# An antibody Fv against TsaE, one side chain at a time

The starting design was an antibody Fv that sat with both chains against TsaE, a tRNA threonylcarbamoyladenosine biosynthesis protein from Actinomycetota. All structures and binding effects here were predicted by computer, not measured in a laboratory.

Target: MNMLHTTLTAMSLDDTARIARVIAAELRPRDVLLLTGDLGAGKTTFTKALCTALGVTDAVTSPTFTLVHEYVGGRLTVVHSDLYRLERTGELDDLGLDDARRRGAVLVVEWGDLVLDAFDDALVIAFAHAGGDTRSITVSWRGSGWEARFVRLSDRLQAGDGS

Starting design: VH: QVQLVQSGAEVKKPGASVKVSCKASGYTFFFYYINWMRQAPGQGLEWMGWIYPFNGLTKYADKFQGRVTFTLDTSISTAYMELSRLRSDDTAVYYCARSNPSRPLFRYWGQGTLVTVSS VL: DVVMTQSPLSLPVTLGQPASISCRSSQSVLYKDDMIFLHWYLQKPGQSPQLLIYKASNRASGVPDRFSGSGSGTDFTLKISRVEAEDVGVYYCMQGLQTPYTFGQGTKLEIK

The predicted pose of the binder on its target:
């Protein structure tokens, strides 16, 4: 099965921030972003930029030990999860992500490739090293909620403009 | 249930190429890496690289760079490993294995494909 | 490349007795000094490798609780509290922190 996707080259932190702003503009309540890809390839950096673009003023830090952080005060509430320590499917339920989502939060899930089957409607973003400080960022989707929206998002991402 | 089924054993002469297939089932092929390992007779395991169906990206171990190519046929959920300019020390069992991109550990393996390179 | 060194390479054990396998990496296999990328596999005679322990100490699904793993940084240990006949095979440690991912030489466990 071939899925539509958009691959972008980020030459700097500013490029990653621009990509995050474009994505932030397309987000709606209850959206899910699953972040995947190489270690150290920019997942947390992207999350910080995304939260900034949404107007979050709280310090955005990795939730690895606590598994889940909630950030309020921006255009959308963000629930940021890092699933490195997730061992079993039942542990996912204990995190309260579904409840947060029902309350209108956007989920941003680092190590989201560990739970791909738990979210049947999501934006999937893969990060890879591409030599030096350069990153490859691939954006794709799953589920009917993104089918129409992804075409518009892809066009905006390829145009190189976060506005 | 996750399953990886590989193509059958091959006998090749030095200088030839071999292409091993790995057909996946029981999961969404698009979202997981397919890794390739090999094991020479009486030796340990050696990682060769991975391919990611999601975006088509590959990573090759430096030792195999320039001789190995990973490809996909996503319509039949199949990954391929082609090794060119074969030498006798390429005689090994070749394995495919699935991994999550963020967690490079191999929970699911193919059954292995013996490739024998002899003159 | 990260070199993984196992000890012993040959491990004859009497049925019902404990066994211990050491794995040492040439550099830390922790990401951000916290996340462990050290895994153990068992290759039974004539079979593909199978995941036994991941992240140093977590048993894979279906692995009996007589198997345990411990360690951090560069030194790791796999223990079997009471060896059974089905435990025969070659045990490999592997680091998944950086490419190329590398395996130890293997420890062949046999019943004597």
């Amino acid at each position: 099965m071939n899925m539509l996707h958009t691959t972008l080259t980020a030459m700097s932190l500013d490029d990653t921030a621009r990509i995050a702003r474009v994505i932030a503009a397309e987000l709606r309540p209850r959206d899910v972003l699953l972040l995947t890809g190489d270690l150290g390839a920019g997942k947390t950096t992207f999350t910080k930029a995304l939260c900034t673009a949404l107007g979050v003023t709280d310090a955005v830090t990795s939730p690895t030990f606590t598994l889940v952080h909630e950030y309020v005060g921006g255009r959308l509430t963000v629930v940021h999860s890092d699933l490195y320590r997730l061992e079993r499917t039942g542990e996912l339920d204990d995190l309260g992500l579904d409840d947060a989502r029902r309350r209108g939060a956007v989920l941003v899930v680092e190590w989201g490739d560990l739970v791909l089957d738990a979210f049947d409607d999501a934006l999937v973003i893969a990060f890879a090293h591409a030599g030096g400080d350069t990153r490859s960022i691939t954006v794709s989707w799953r589920g009917s909620g993104w089918e129409a929206r992804f075409v518009r998002l892809s066009d905006r991402l390829q145009a190189g403009d976060g506005s | 249930q996750v399953q990886l089924v590989q193509s059958g054993a091959e006998v090749k002469k030095p200088g030839a190429s071999v292409k091993v297939s790995c057909k996946a089932s029981g999961y969404t092929f698009f979202f997981y890496y397919i890794n390739w390992m090999r094991q020479a007779p009486g030796q340990g395991l050696e990682w060769m690289g991975w391919i990611y169906p999601f975006n088509g990206l590959t990573k090759y171990a430096d030792k195999f760079q320039g001789r190995v190519t990973f490809t996909l046929d996503t319509s039949i959920s199949t990954a391929y490993m082609e090794l060119s300019r074969l030498r006798s020390d390429d005689t090994a069992v070749y394995y495919c294995a699935r991994s999550n991109p963020s967690r490079p550990l191999f929970r699911y393996w193919g059954q292995g494909t013996l490739v024998t390179v002899s003159s | 490349d990260v070199v993984m060194t196992q000890s012993p390479l040959s491990l004859p054990v009497t049925l019902g007795q404990p066994a211990s396998i050491s794995c040492r990496s040439s550099q830390s296999v922790l990401y951000k000094d916290d996340m462990i990328f050290l895994h153990w596999y068992l290759q039974k005679p004539g079979q593909s490798p199978q995941l036994l322990i991941y992240k140093a100490s977590n048993r894979a699904s279906g692995v009996p609780d007589r198997f345990s793993g411990s360690g951090s940084g560069t030194d790791f240990t796999l223990k079997i509290s009471r060896v059974e006949a089905e435990d025969v095979g070659v045990y490999y440690c592997m680091q998944g922190l950086q490419t190329p991912y590398t395996f130890g030489q293997g420890t062949k466990l046999e019943i004597k």

Numbering runs sequentially along each chain. Heavy Phe31 and Phe54 covered a largely hydrophobic target patch including Leu116, Val124 and Ala126, while CDR-H3 hydrogen-bonded to target Gly37 and Asp113. The light chain lay against target Leu39 and Tyr84 and formed salt bridges with target Arg85 and Glu87. This design served as the current lead until a variant displaced it.

## 1. Light Phe37Leu

In CDR-L1, light Phe37 rested against target Leu39, Tyr84 and Trp111. Leucine underperformed badly in silico and was dropped. The variant could not be placed reliably; perhaps a shorter, branched side chain fitted this surface poorly.

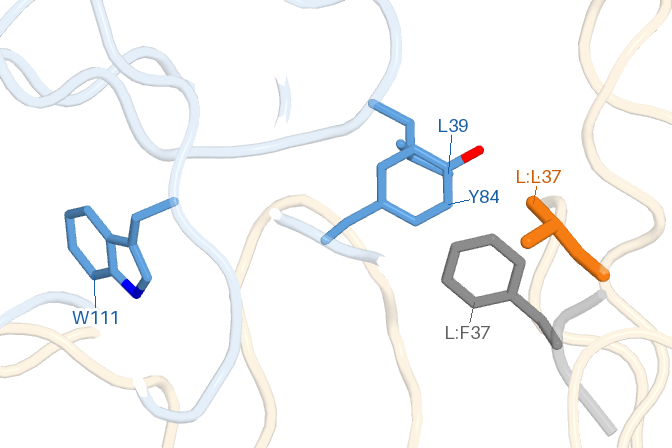
Light Phe37Leu beside target Leu39, Tyr84 and Trp111, with the old side chain gray, the new one orange and target residues blue. Throughout, dashed lines are the polar contacts of just the one model drawn; the discussion ignores those that don't recur across predictions.

## 2. Heavy Tyr52Phe

Heavy Tyr52, in CDR-H2, only grazed target Thr36 and Ala126. Removing its hydroxyl was expected to help, and the variant became the current lead. Phenylalanine packed against both residues, plausibly because a nonpolar ring could settle closer. The pose also shifted: heavy Thr28 and Arg98 gained hydrogen bonds, and heavy Asn100 switched backbone partners from target Asp113 to Trp111.

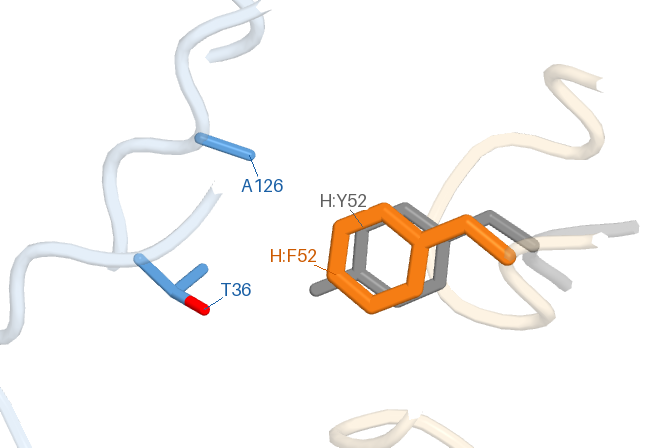
Heavy Tyr52Phe with target Thr36 and Ala126.

## 3. Heavy Arg103Val

In CDR-H3, heavy Arg103 now formed salt bridges with target Asp82 and Glu110 and leaned on Tyr84. Valine performed about equally in silico, so arginine stayed. The smaller residue met target Trp111 and Leu114, and that hydrophobic contact may have offset the lost charge pairs.

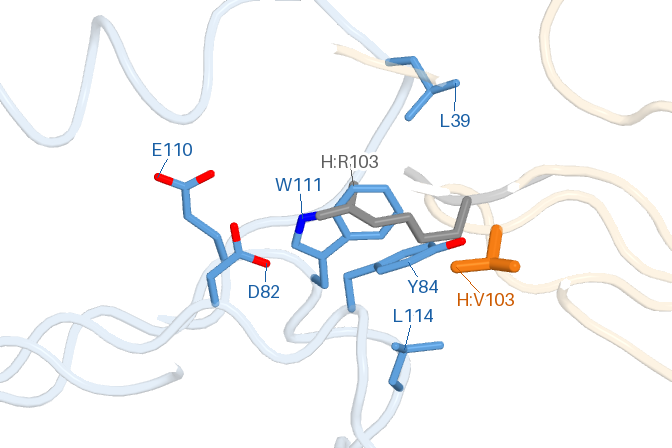
Heavy Arg103Val among target Asp82, Tyr84, Glu110, Trp111 and Leu114.

## 4. Light Phe37Met

By this step, light Phe37 packed only against target Leu39. Methionine outperformed it in silico and was carried forward. The contact survived, and heavy Pro104 joined it. Hydrogen bonds rearranged too: those gained in step 2 gave way to bonds from heavy Asn100 to target Asp113 and from heavy Arg103 to the target Leu86 backbone. Flexible, unbranched methionine may have fitted where leucine could not, although leucine was tried in a different background.

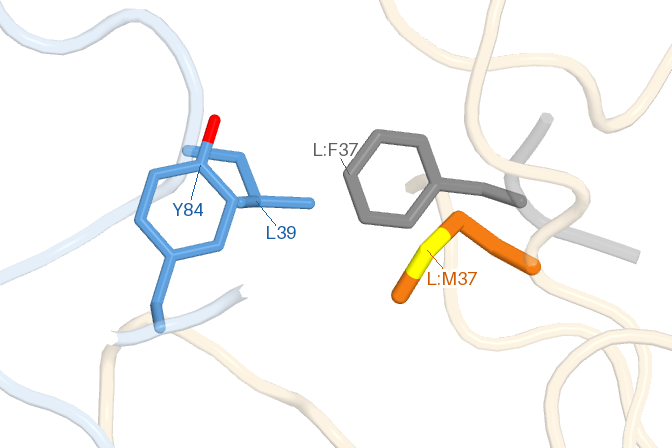
Light Phe37Met with target Leu39 and Tyr84.

## 5. Heavy Arg107His

Heavy Arg107, in CDR-H3, made a salt bridge with target Asp113. The edit to histidine was expected to help and joined the current lead. Histidine held no lasting target contact, and heavy Arg103 lost its bond to target Leu86. These losses did not explain the gain, though exposed salt bridges often contribute little, because water competes for both charges.

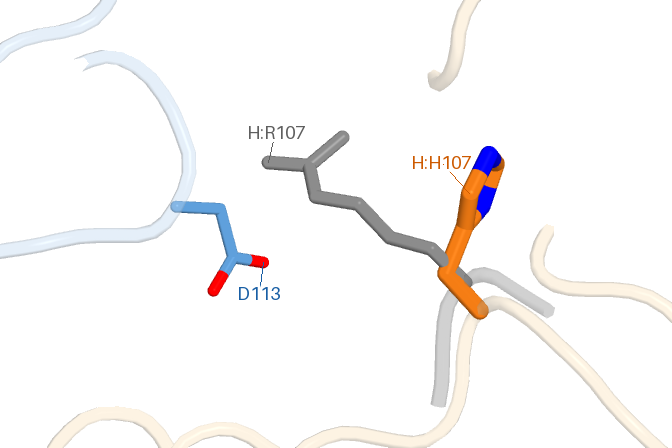
Heavy Arg107His with target Asp113.

## 6. Heavy Ser102Ile

Midway along CDR-H3, heavy Ser102 hydrogen-bonded to the backbone of target Gly37. Isoleucine was expected to hurt severely, and serine remained. No dependable pose emerged. The branched side chain lacked a hydroxyl and probably crowded the target loop.

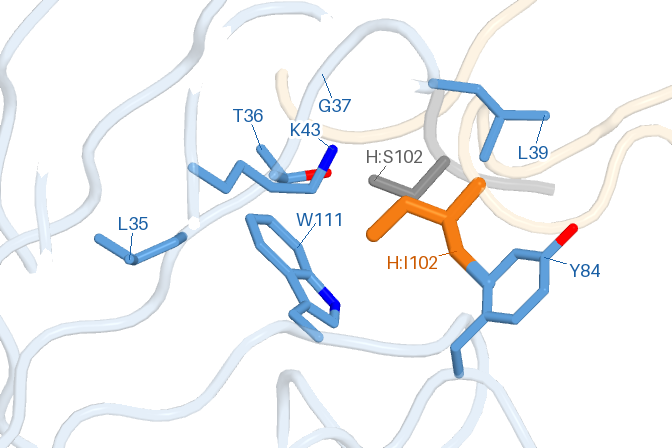
Heavy Ser102Ile near target Gly37, Leu39, Tyr84 and Trp111.

## 7. Heavy Pro101His

Next door, heavy Pro101 lay against target Gly37. With histidine, the design underperformed the current lead by a wide margin in silico and was set aside. Its placement was uncertain. Proline restricts the backbone, so a larger, freer residue may have disturbed the loop's shape.

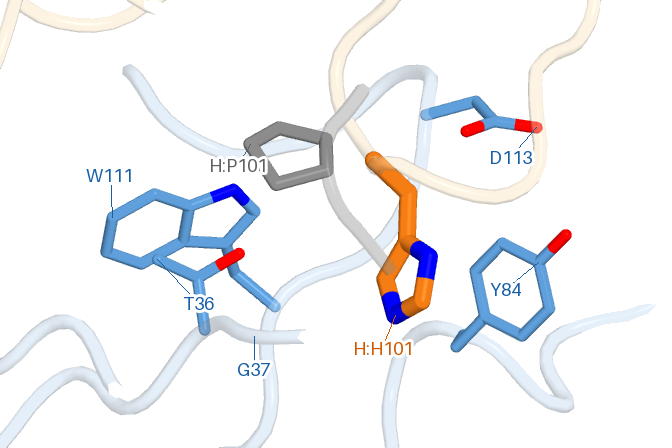
Heavy Pro101His near target Thr36, Gly37, Trp111 and Asp113.

## 8. Heavy Phe54Lys

From CDR-H2, heavy Phe54 covered target Met3 and the strand residues Val124, Ala126, Thr138 and Ser140. Lysine was expected to hurt greatly and was not kept. The model found no convincing arrangement, likely because a charged, flexible chain was a poor substitute for a flat ring on this uncharged surface.

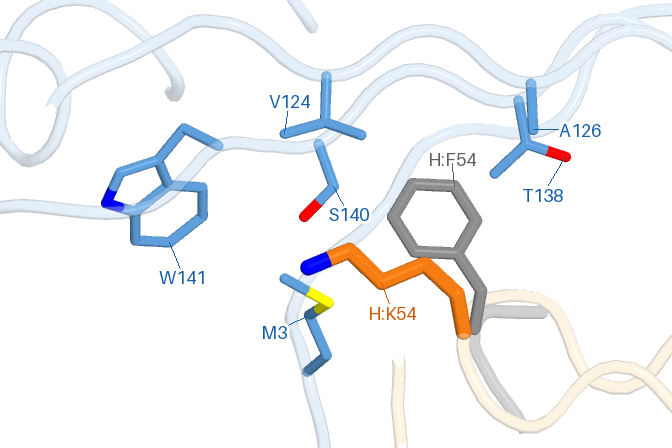
Heavy Phe54Lys laid onto the earlier design's pose, with target Met3, Val124, Ala126, Thr138 and Ser140.

## 9. Heavy Asn100Pro

Heavy Asn100, in CDR-H3, both touched and hydrogen-bonded to target Asp113. Proline underperformed sharply in silico, leaving the current lead unchanged. It still touched the aspartate but made no hydrogen bond, and light Lys32 lost its bond to target Thr44. Proline cannot donate a hydrogen bond, and placing it beside another proline may also have strained the loop.

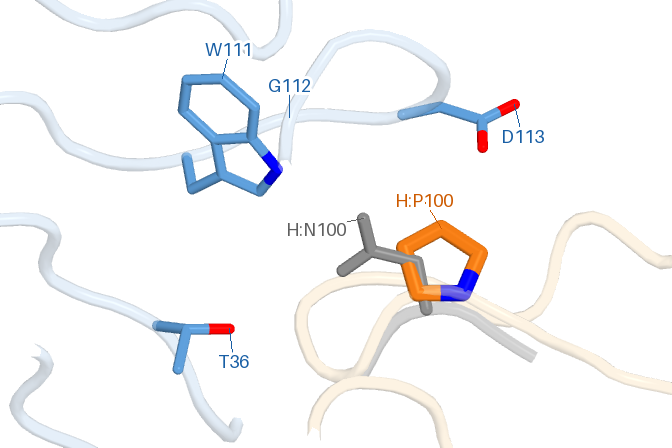
Heavy Asn100Pro with target Thr36, Trp111, Gly112 and Asp113.

## 10. Heavy Ser102Tyr

This step returned to heavy Ser102 and its bond to the target Gly37 backbone. Tyrosine was expected to hurt a great deal and was discarded. Again there was no trustworthy pose. Tyrosine carries its hydroxyl far from the backbone, so both edits here suggested that serine's small size mattered.

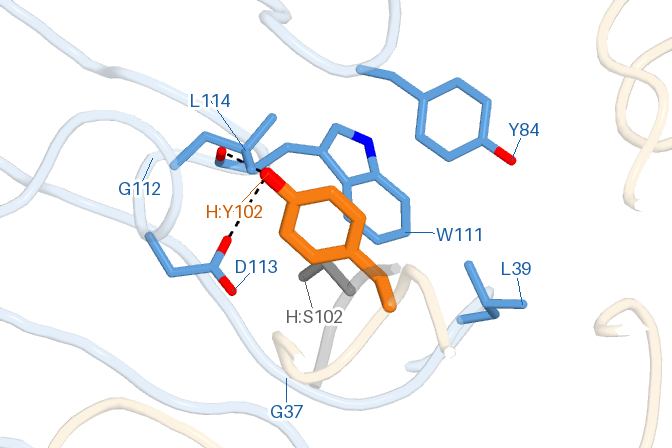
Heavy Ser102Tyr near target Gly37, Tyr84, Trp111 and Asp113.

## 11. Heavy Phe31Tyr

In CDR-H1, heavy Phe31 contacted target Met3, Trp111, Leu116, Val124 and Arg142. The tyrosine variant outperformed the current lead in silico and replaced it. Its ring retained only target Trp111 and Leu116, with no new hydrogen bond, so the contacts left the improvement unexplained. Possibly the hydroxyl suited a partly exposed position.

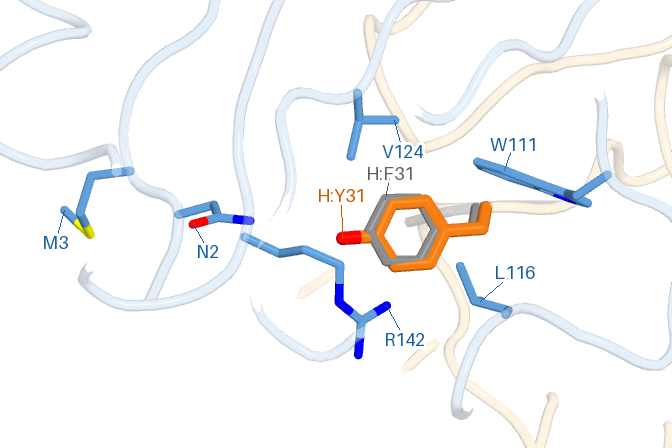
Heavy Phe31Tyr with target Met3, Trp111, Leu116, Val124 and Arg142.

## 12. Light Tyr54Arg

Light Tyr54, a framework residue, rested on target Glu87 and hydrogen-bonded to it. Arginine was expected neither to help nor to hurt, and tyrosine stayed. Despite its complementary charge, arginine found no steady partner, perhaps because light Lys55 and heavy Arg103 already paired with that glutamate.

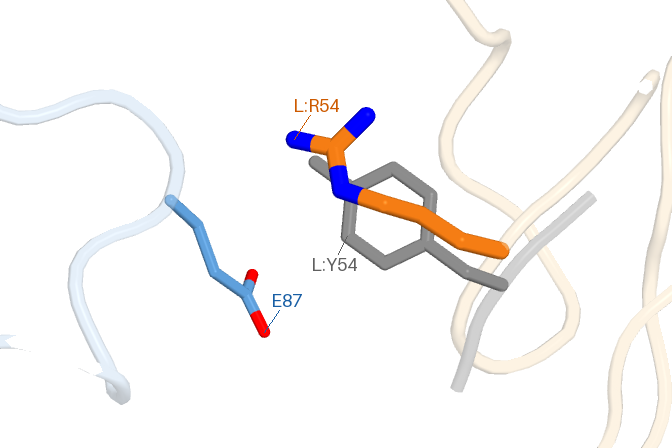
Light Tyr54Arg with target Glu87.

## 13. Heavy Leu57His

Heavy Leu57, in CDR-H2, just brushed target Ala128 and Ser136. Histidine underperformed in silico and was left behind. It made no persistent contact. Heavy Phe30 and Thr74 reached target Asn2, while heavy Arg103 lost its bond to the target Tyr84 backbone, which may have been an unfavorable trade.

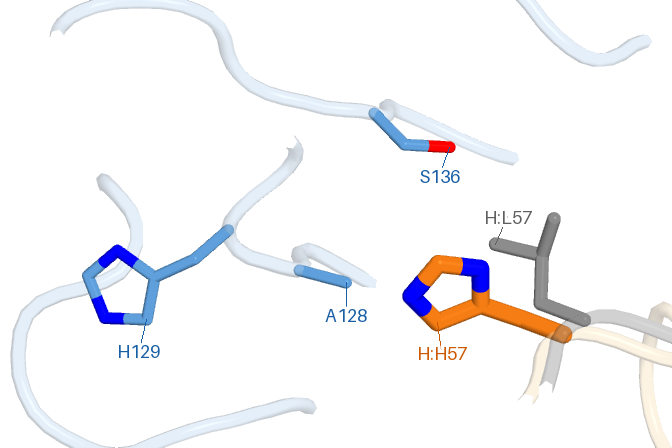
Heavy Leu57His with target Ala128, His129 and Ser136.

## 14. Light Tyr31Phe

In CDR-L1, light Tyr31 sat on target Leu39 and hydrogen-bonded to the Gly40 backbone. Phenylalanine came out roughly level in silico and was not adopted. It gave up the bond but packed against both residues, suggesting that the ring mattered more than the hydroxyl.

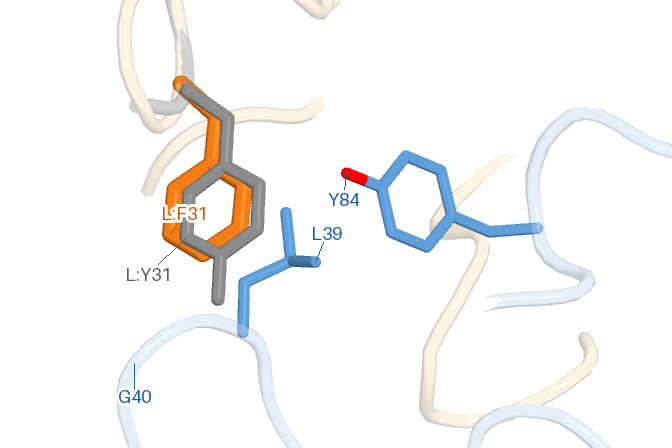
Light Tyr31Phe with target Leu39, Gly40 and Tyr84.

## 15. Light Gly96Asp

Light Gly96, in CDR-L3, made only glancing contact with target Leu39. Introducing aspartate was expected to hurt badly, so glycine was retained. The variant had no reliable pose. So faint a contact explained little, but a charged side chain may have crowded neighboring antibody loops or altered the backbone.

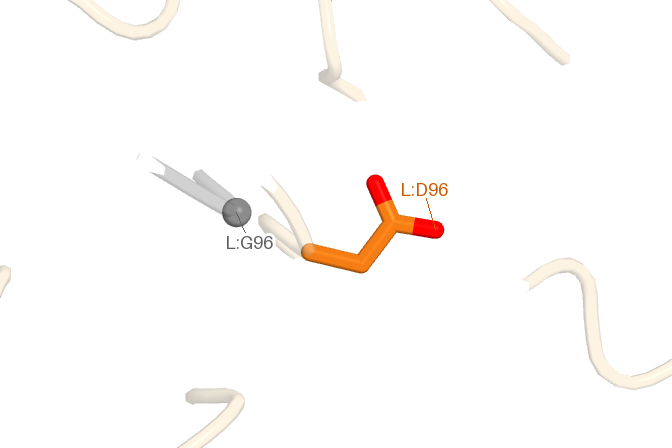
Light Gly96Asp, with no target residue close enough to be drawn.

## 16. Heavy Tyr31Leu

Heavy Tyr31 spanned target Trp111 and Leu116. Leucine heavily underperformed in silico, and the current lead held. Only the target Leu116 contact remained at this position, while heavy Asn100 and light Lys32 lost hydrogen bonds and heavy Pro104 left target Leu39. Both aromatic residues had reached the tryptophan, so a ring probably helped seat the wider interface.

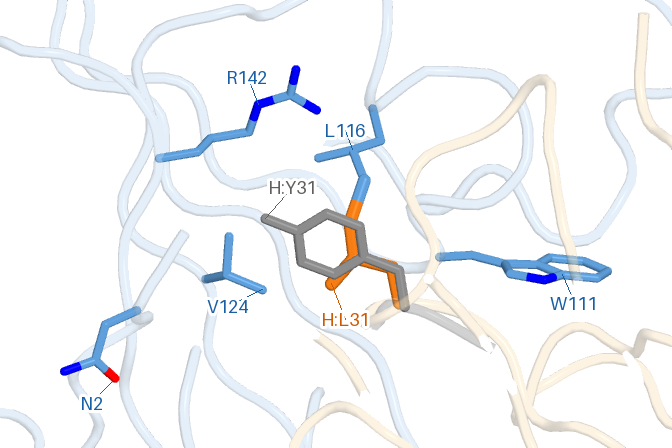
Heavy Tyr31Leu near target Trp111, Leu116, Val124 and Arg142.

## 17. Heavy Phe54Tyr

Heavy Phe54 lay across target Val124, Ala126, Thr138 and Ser140. Adding a hydroxyl was expected to hurt, and the edit was not taken up. Tyrosine kept that packing and even hydrogen-bonded to the target Val124 and Ser140 backbones. The contacts alone did not explain the decline; stripping water from the hydroxyl may have cost more than those bonds returned.

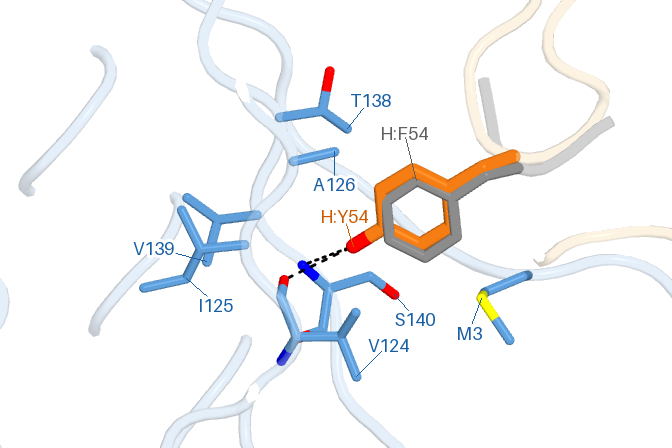
Heavy Phe54Tyr with target Val124, Ala126, Thr138 and Ser140.

## The best design and what the predictions favored

The best design came from step 11 and combined heavy Tyr52Phe + light Phe37Met + heavy Arg107His + heavy Phe31Tyr. It far outperformed the start in silico, with a confidently predicted interface.

Final design: VH: QVQLVQSGAEVKKPGASVKVSCKASGYTFFYYYINWMRQAPGQGLEWMGWIFPFNGLTKYADKFQGRVTFTLDTSISTAYMELSRLRSDDTAVYYCARSNPSRPLFHYWGQGTLVTVSS VL: DVVMTQSPLSLPVTLGQPASISCRSSQSVLYKDDMIMLHWYLQKPGQSPQLLIYKASNRASGVPDRFSGSGSGTDFTLKISRVEAEDVGVYYCMQGLQTPYTFGQGTKLEIK

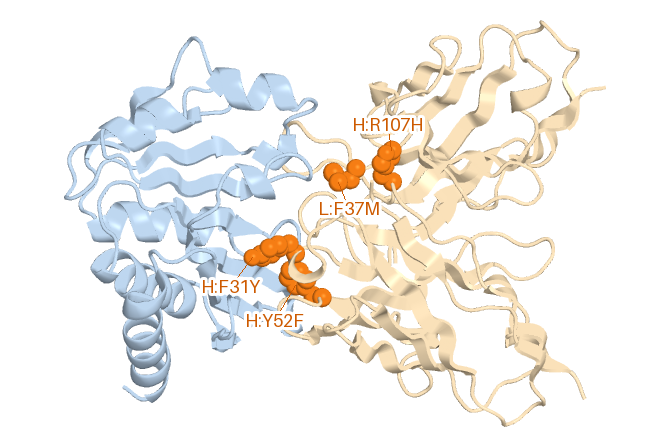
The whole final complex, with the target pale blue, the binder pale orange and side chains that differ from the start as orange spheres.

On the target strands around Val124 and Ala126, the predictions favored nonpolar rings: phenylalanine over tyrosine at both heavy 52 and heavy 54. Against target Trp111 and Leu116, they favored an aromatic at heavy 31, preferably tyrosine. Around target Gly37 and Asp113, they favored keeping heavy Asn100 as a hydrogen-bond donor, heavy Pro101 as a compact, rigid residue and heavy Ser102 as a small polar one.

Target Leu39 was best served by flexible methionine at light 37 and either ring tried at light 31. Some polar contacts looked negotiable: heavy Arg103 and light Tyr54 were replaceable at little predicted cost, and histidine was preferred to a salt-bridging arginine at heavy 107.

The predictions argued against bulk at heavy 101 or 102, proline at heavy 100, histidine at heavy 57, lysine at heavy 54, aspartate at light 96, and leucine at heavy 31 or light 37. Overall, they favored side chains that fitted TsaE in shape and polarity over those that merely added hydrogen bonds or charge.